Designing a minibinder against C-1-tetrahydrofolate synthase

The target is part of cytoplasmic C-1-tetrahydrofolate synthase, an enzyme of folate metabolism in animals. The site lies along a largely hydrophobic helix near the end of the target chain, with a second helix and several loops and strands around it. The binder has 82 residues, and its helix and strands face this site.

Target sequence: MNSGYLARGELKKGTVPCTPRGCLHLIRQSGRKVEGSRAVVLGRSKIVGGAMAELLLWHNATVTVCHSKTVIVQDIVREADILVVGIGSPNHVEADWIKPRAVVIDCGINVILDSSRRSGQRIVGDVDFEGAKKVASYITPVPGGVGPMTVAMLLKNTLEGAMSTAKPL

Starting binder: QEPRLTIFVEDAGALPDAIRSISDDDISFEVEVLRDDDNRIDFEVDAYRRRDGRRVRRVLRVEPERDEDDDDLWYLAIYLLN

Computed backbone of the complex, before any changes:
């Protein structure tokens, strides 16, 4: 019945996954000052990891990018004032990795089995949300966080473009 | 055919509120949900830019569309019903 809204986290041609602009908007909604913060980006895809790291750097954060070969990843994450996660592994980041009062932006979209749901499935992020929300000062949920905000930012850009041709009232 | 945007969104029901939340002191976004059921969501976005008074109003239809290359992928097709 409701299978039309089921989504799998995956980059596709012409698709706009998590965008740095939407993530930055969410960080600002948290009240966290980006300038002077320690930011950690888990994941190195050019669309999520590289783009997000570059945006945070240009807003004067100190940025560390981690990936699957990072040996001391838990120690690095533990120092993050701002943590952005996009690794594609459900519930991978545990609550005890997270610096108290960190801002956590979860870009992960993973489908897992859930027999309590009519579909038998649910969508979760890369972070243990229930544990992490007890530690973080701000954490984006999955679903309902980065994904919808990315679309909102794309629509804002599109509508701003249309406004450039509209006559003032 | 109408322009459309195919985009990955895991929670289309959250789109109206997300769009409302990006209003700022320069551009306001008002959203009215016109239809919301299992097969699609139609909503109207009214965007107004304060600095020069420009305004755009669009009706968006969001419905599922399968990826032709991967049967397990669902995308939201967003139509501008101008």
């Amino acid at each position: 019945m409701n299978s039309g809204y089921l989504a799998r986290g995956e980059l596709k041609k012409g698709t706009v996954p998590c965008t740095p602009r939407g993530c930055l908007h969410l960080i600002r909604q948290s009240g966290r000052k980006v300038e002077g913060s320690r930011a950690v980006v888990l994941g190195r895809s050019k669309i999520v990891g590289g783009a997000m790291a570059e945006l945070l750097l240009w807003h004067n954060a100190t940025v560390t990018v981690c990936h699957s070969k990072t040996v001391i990843v838990q120690d690095i994450v533990r120092e993050a004032d701002i943590l952005v996660v996009g690794i594609g592994s459900p519930n991978h980041v545990e609550a005890d990795w997270i610096k108290p009062r960190a801002v956590v932006i979860d870009c992960g979209i993973n489908v897992i089995l859930d027999s309590s749901r009519r579909s038998g499935q649910r969508i979760v992020g890369d972070v243990d949300f229930e544990g992490a929300k007890k530690v973080a000062s701000y954490i984006t949920p999955v679903p309902g966080g980065v994904g919808p905000m990315t679309v909102a930012m794309l629509l804002k850009n599109t509508l701003e473009g249309a406004m450039s041709t509209a006559k003032p009232l | 055919q109408e322009p459309r945007l195919t985009i990955f969104v895991e929670d289309a029901g959250a789109l109206p509120d997300a769009i409302r939340s990006i209003s700022d002191d320069d551009i306001s976004f008002e959203v009215e949900v016109l239809r919301d059921d299992d097969n699609r969501i139609d909503f109207e976005v009214d965007a107004y830019r304060r600095r020069d008074g420009r305004r755009v109003r669009r009706v968006l239809r969001v419905e599922p569309e399968r990826d032709e290359d991967d049967d397990d992928l669902w995308y939201l097709a967003i139509y501008l019903l101008n």

All structures and binding effects here are computed estimates that no experiment has tested. Each candidate carries one or more swaps in the binder and is compared with the parent sequence, the best design up to that point.

Candidate 1. What happens with Ser21 to Val in the helix, plus Ile41 to Met and Arg49 to Glu in the third strand? Prediction: The swaps greatly destabilize the complex, and no reliable binding arrangement emerges. In the parent sequence, Arg49 rests on target Met163, Ser21 only grazes the target and Ile41 makes no lasting contact. Reversing the charge at 49 may be costly, but the three effects cannot be separated.

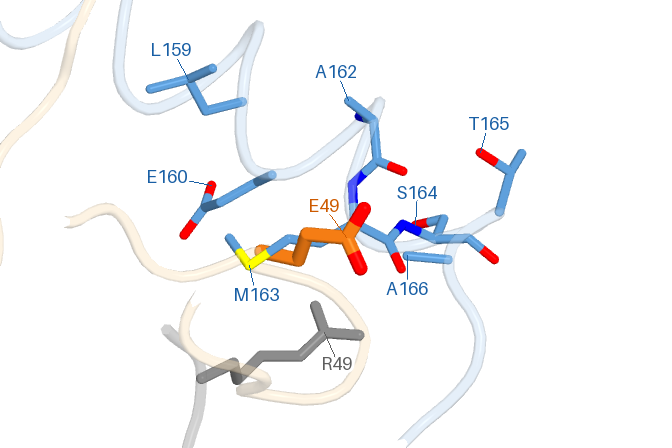
Arg49 to Glu near target Leu159, Glu160 and Met163, with the variant overlaid on the parent's pose, the old side chain gray, the new one orange and target residues blue. These views use one predicted model apiece and draw its polar contacts as dashes; the text counts only contacts that most of the models share.

Candidate 2. How do two helix swaps, Ala14 to Phe and Ile22 to Trp, fare? Prediction: This is a far poorer predicted binder, with no dependable placement. Ala14 had met target Pro148, while Ile22 nestled among target His25, Met149, Ala152, Met153 and Lys156. Either new ring could be too bulky for its spot.

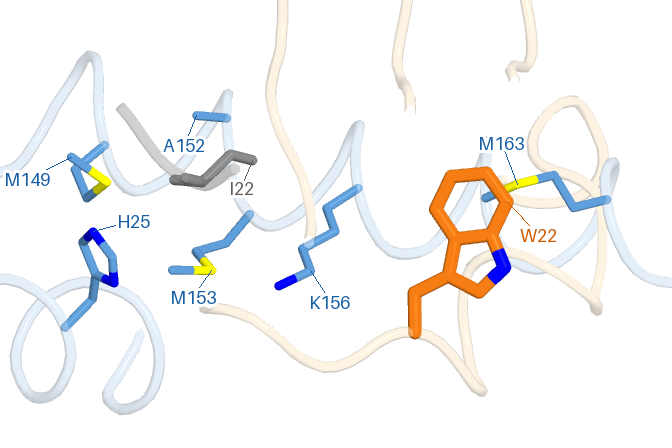
Ile22 to Trp, overlaid on the parent's pose, near target His25, Met149, Ala152, Met153 and Lys156.

Candidate 3. What about Ile22 to Tyr, with Arg54 to Ala in the fourth strand? Prediction: The pair destabilizes the complex. Tyr22 keeps three of isoleucine's partners but loses target Ala152 and Lys156. Ala54 still touches target Met163, but its methyl group cannot replace arginine's hydrogen bonds to the backbone of target Met163, Ser164 and Ala166. Either loss could matter.

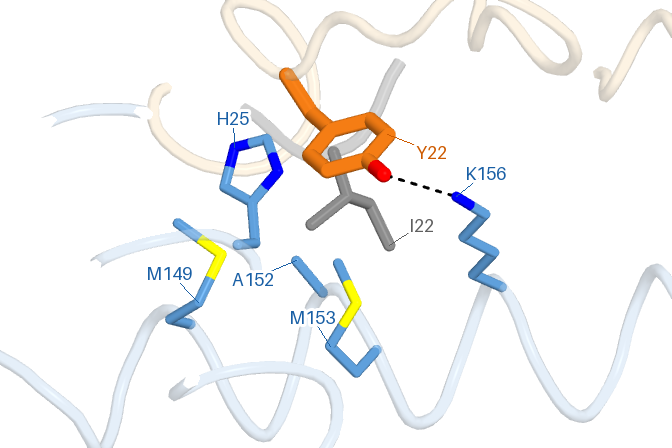
Ile22 to Tyr among target His25, Met149, Ala152, Met153 and Lys156.

Candidate 4. Does Phe8 to Lys, in the first strand, alter binding? Prediction: Binding is essentially unchanged, and the parent sequence stays. The ring had lain against target Ile109, whereas lysine finds no steady partner. As the binder shifts, its Ile78 reaches target Val151, which may offset the loss.

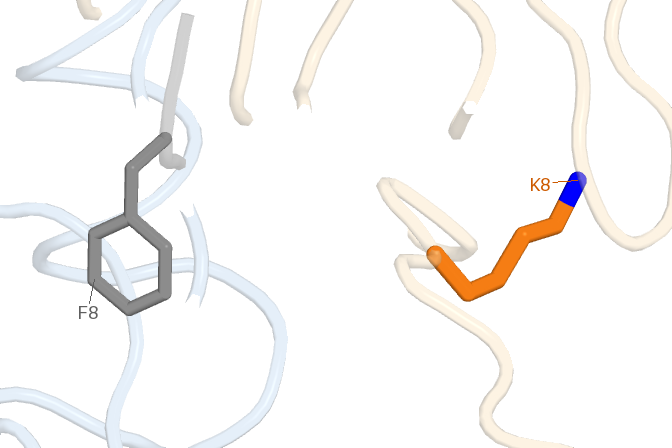
Phe8 to Lys, with the old binder overlaid on the new pose and no target residue close enough to draw.

Candidate 5. What follows from Leu73 to Met, in a loop? Prediction: The complex is about as stable as before, so the swap is not kept. Neither side chain holds on to the target. Binder Ile7 trades target Val151 for Val111 and Ile123, apparently an even exchange of hydrophobic contacts.

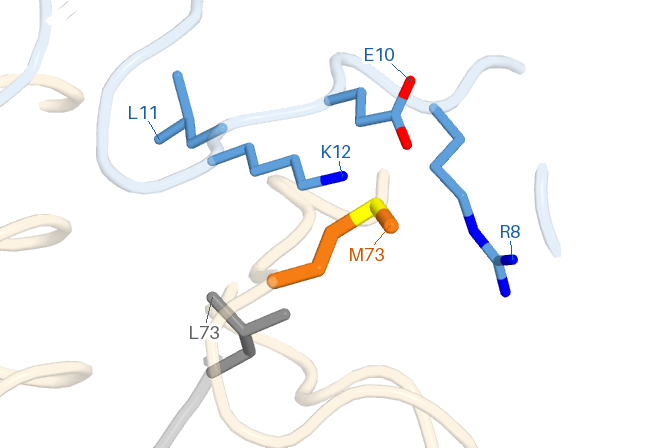
Leu73 to Met near target Arg8, Glu10, Leu11 and Lys12.

Candidate 6. How does Ile22 to Val do alongside the loop swap Trp74 to Ile? Prediction: This is a better predicted binder and becomes the parent sequence. Val22 stays against target His25, Met153 and Lys156, and its backbone now hydrogen-bonds to that lysine. Binder Asp11 gains a hydrogen bond to the backbone of target Gly144. A smaller residue at 22 may let the helix settle, although position 74 could contribute despite making no steady contact.

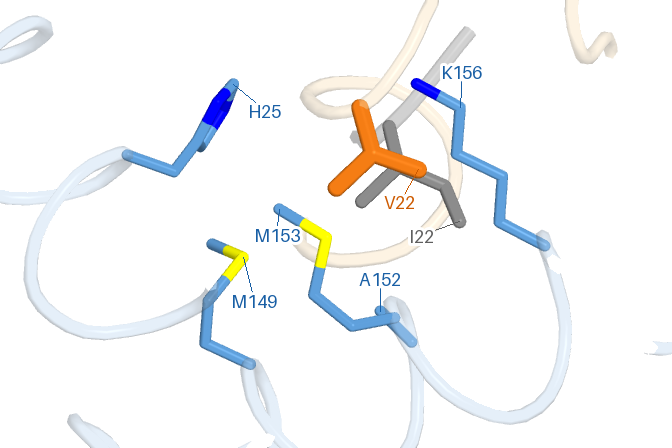
Ile22 to Val among target His25, Met149, Ala152, Met153 and Lys156.

Candidate 7. What comes of Ile19 to Val in the helix and Leu60 to Asp in the fourth strand? Prediction: The complex is strongly destabilized, and the binder's position becomes uncertain. Both original residues touch target Leu155, and Ile19 also meets target Ala152. Shortening one and charging the other probably spoils a shared hydrophobic patch.

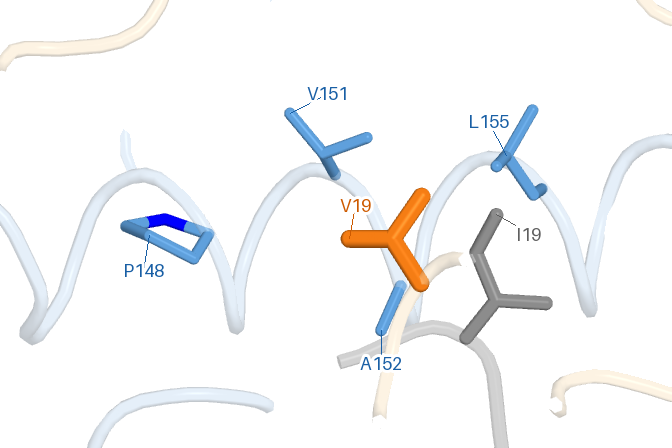
Ile19 to Val near target Pro148, Val151, Ala152 and Leu155.

Candidate 8. Do Arg58 to Asn in the fourth strand and Asp72 to Glu in a loop make a difference? Prediction: This is a comparable predicted binder, and neither swap is kept. The shorter Asn58 hardly reaches target Leu159, where arginine had rested, while position 72 merely brushes target Ser119 instead of Gln121. A new hydrogen bond from binder Arg49 to the backbone of target Met163 may compensate.

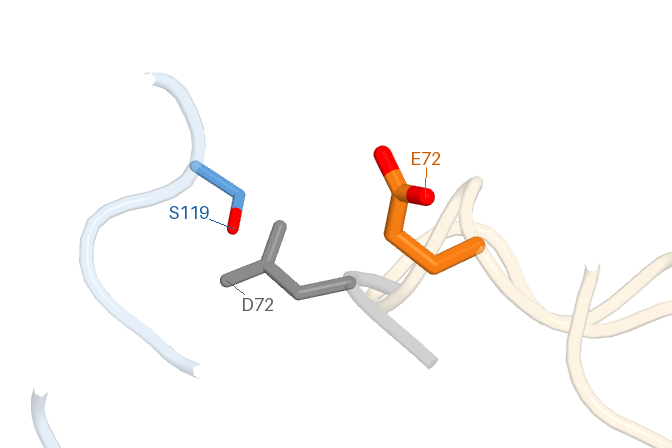
Asp72 to Glu near target Ser119, with the old binder overlaid on the new pose.

Candidate 9. What does Leu5 to Ser do in the first strand? Prediction: It stabilizes the complex and is carried forward. Both side chains only skim target Val151 and Leu154, so the benefit seems indirect. The binder shifts, bringing its Val45 onto target Leu155 and its Leu80 onto target Leu155 and Thr158.

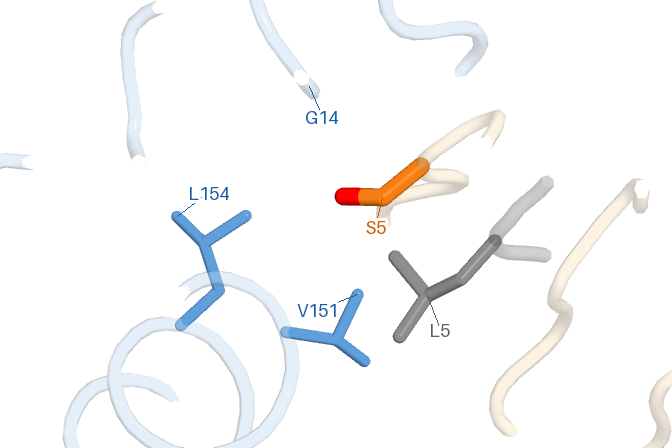
Leu5 to Ser near target Gly14, Val151 and Leu154.

Candidate 10. And its neighbor, Arg4 to His? Prediction: This single swap gives a much poorer predicted binder. Arginine grazes target Arg8 and Gly9, and histidine grazes target Thr158, which hardly explains so large a change. Farther away, binder Glu10 loses its salt bridge to target Arg117 and Asp11 leaves target Pro148, so the altered pose may be responsible.

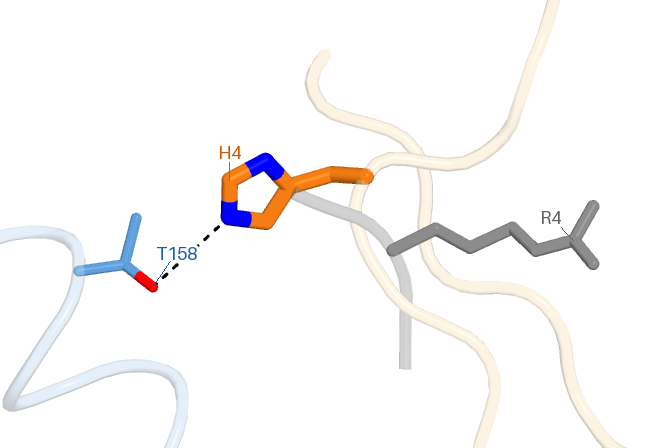
Arg4 to His near target Thr158, with the old binder overlaid on the new pose.

Candidate 11. What is the effect of Arg54 to Val, the loop swap Asp69 to Leu, and Leu80 to Arg in the fifth strand? Prediction: Together they destabilize the complex. Leu69 picks up target Ser119, but Val54 cannot make arginine's hydrogen bonds to the target backbone. Arg80 gives up leucine's contacts with target Leu6, Leu155 and Thr158, a mostly nonpolar surface likely ill suited to a charge.

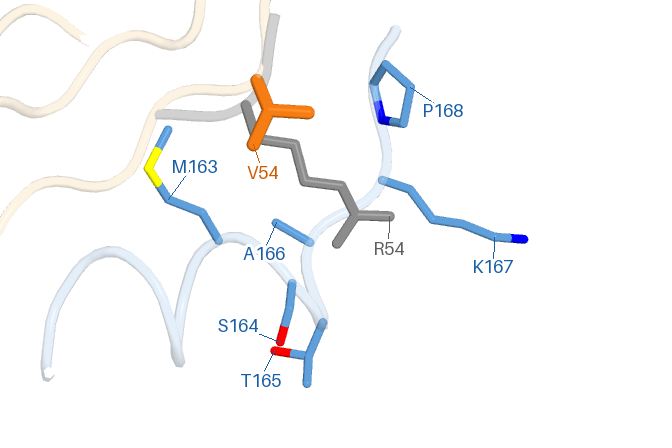
Arg54 to Val beside target Met163 through Pro168.

Candidate 12. Does Gln1 to Met, at the tip of the chain, matter? Prediction: The result is a poorer predicted binder. Neither residue has a stable target contact, so there is no local explanation. In the shifted pose, binder Arg54 loses its hydrogen bonds to target Ser164 and Ala166.

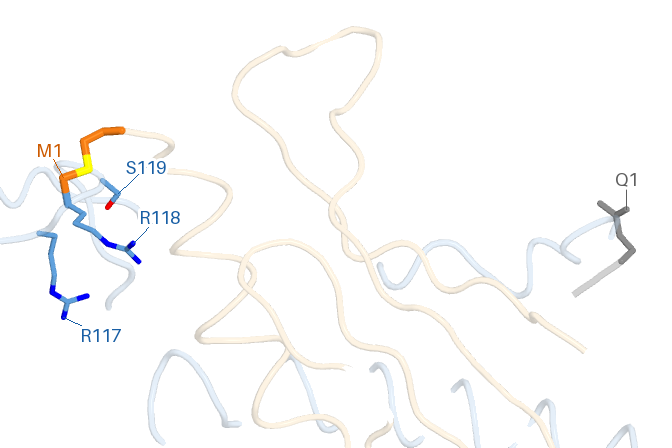
Gln1 to Met near target Arg117, Arg118 and Ser119, with the old binder overlaid on the new pose.

Candidate 13. How do Glu2 to Lys, Ser5 to Ala and the helix swap Ala18 to Lys combine? Prediction: They destabilize the complex. Lys18 retains target Pro148 and Met149 and adds a hydrogen bond to the backbone of target Gly144, while Lys2 and Ala5 have no steady partners. Binder Asp11, Val22 and Val45 each lose a packing contact, perhaps outweighing the new bond.

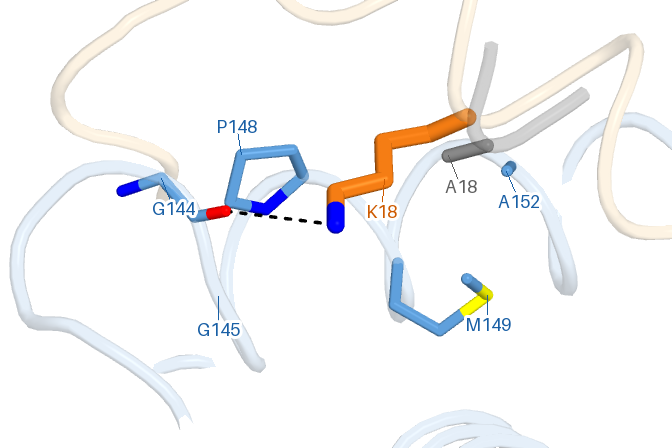
Ala18 to Lys near target Gly144, Pro148, Met149 and Ala152.

Candidate 14. What if Ile19 to Val is paired with the loop swap Glu68 to Pro? Prediction: The complex is heavily destabilized, with no trustworthy pose. Glu68 had no regular target contact, whereas Ile19 covered target Ala152 and Leu155. Valine at 19 has now accompanied two large predicted losses, suggesting that isoleucine's extra carbon matters, though proline could also distort the loop.

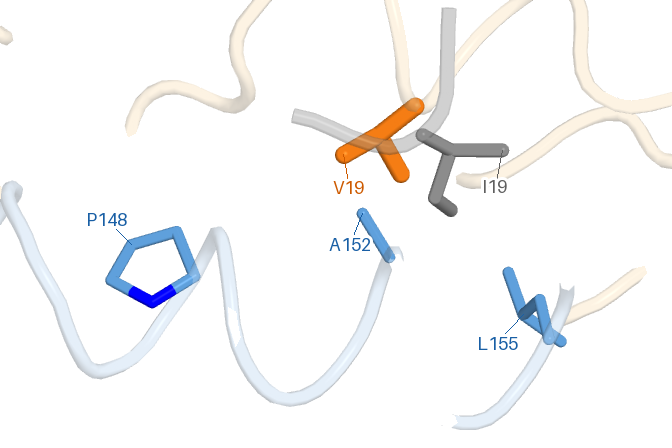
Ile19 to Val beside target Pro148, Ala152 and Leu155.

Candidate 15. How does Leu80 to Phe fare alone? Prediction: It makes a poorer predicted binder. The ring keeps target Leu155 and Thr158 but loses target Leu6, and binder Phe8 slips off target Ile109 and Ile123. Leucine's shape seems to count here as well as its hydrophobicity.

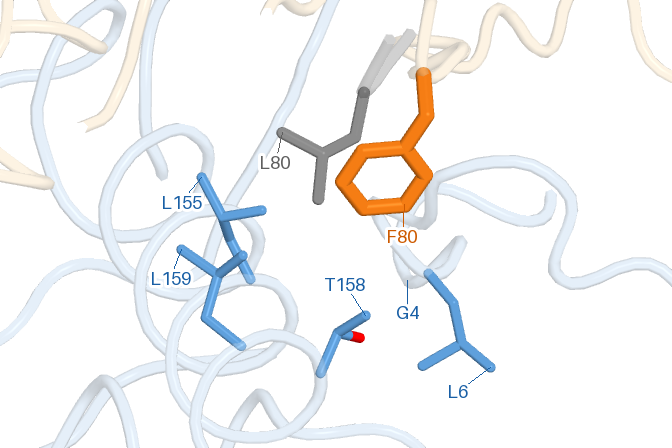
Leu80 to Phe near target Leu6, Leu155, Thr158 and Leu159.

Candidate 16. What results from three strand swaps, Phe8 to Pro, Tyr48 to Arg and Arg58 to Phe? Prediction: They stabilize the complex, and all three enter the parent sequence. Pro8 keeps target Ile123 and exchanges target Ile109 for Pro143. Phe58 offers target Leu159 a nonpolar ring in place of a charged chain, while position 48 still only grazes target Met163. Binder Arg4 and Arg49 gain hydrogen bonds to target Thr158 and the Met163 backbone, respectively. No single swap can be credited.

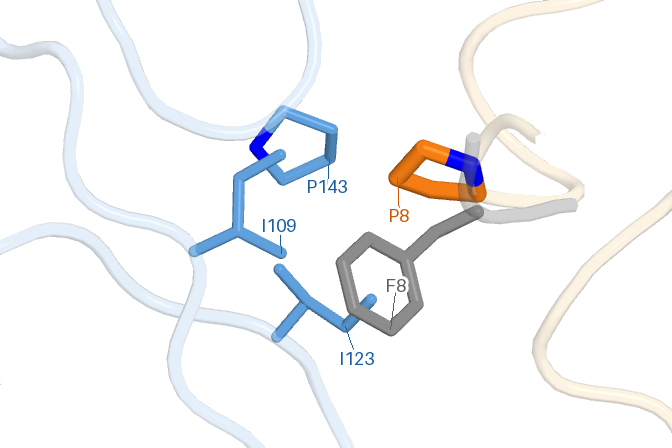
Phe8 to Pro near target Ile109, Ile123 and Pro143.

Candidate 17. What happens with Ser5 to Ile and Phe58 to Pro? Prediction: This is a far poorer predicted binder. Ile5 makes fuller contact with target Leu154, but Pro58 nearly loses target Leu159, and binder Arg4's bond to target Thr158 disappears. Asparagine at 58 also scarcely reached that leucine and was tolerated, so proline's disruption of the strand, or renewed bulk at 5, is a likelier cause.

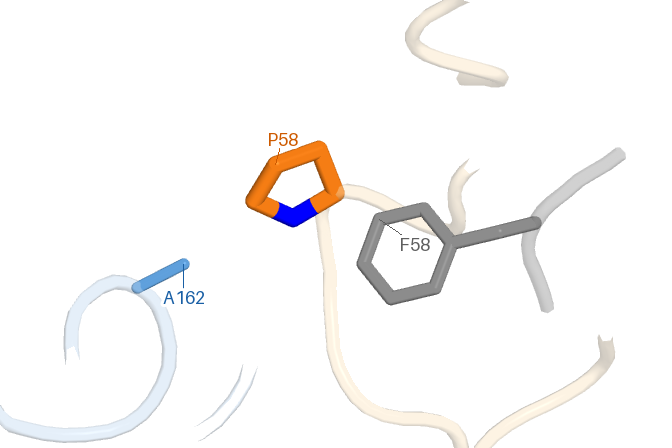
Phe58 to Pro near target Ala162, with the old binder overlaid on the new pose.

The best design is candidate 16, a far better predicted binder than the start, with a confidently modeled interface. It carries Leu5 to Ser, Phe8 to Pro, Ile22 to Val, Tyr48 to Arg, Arg58 to Phe and Trp74 to Ile.

Final binder: QEPRSTIPVEDAGALPDAIRSVSDDDISFEVEVLRDDDNRIDFEVDARRRRDGRRVRFVLRVEPERDEDDDDLIYLAIYLLN

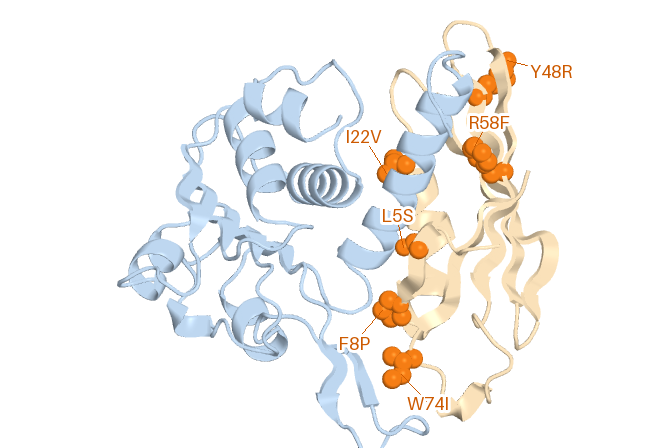
The final complex, with the target pale blue, the binder pale orange and side chains that differ from the start shown as orange spheres.

The predictions favor a close-fitting hydrophobic cover for the target's helix. On the binder, that means Ala14, Leu15 and Ala18 around target Pro148, a compact Val22 between target His25 and Met153, and aliphatic Ile19, Leu60 and Leu80 on target Leu155. Binder Phe29, Val56 and Phe58 cover target Leu159. A small serine is preferred to leucine at binder position 5.

Polar contacts border this core in the favored model. Binder Glu10 and Asp24 pair with target Arg117 and Lys156, Asp11 bonds to the target's Gly144 backbone, Arg4 to target Thr158, and Arg49 and Arg54 to the target's Met163 backbone.

The predictions argue against histidine at binder position 4 and phenylalanine at 80. With less certainty, because those swaps came in combinations, they also discourage rings at 14 or 22, shortening Ile19, charges at 60 or 80, proline at 58, and replacing Arg49 or Arg54.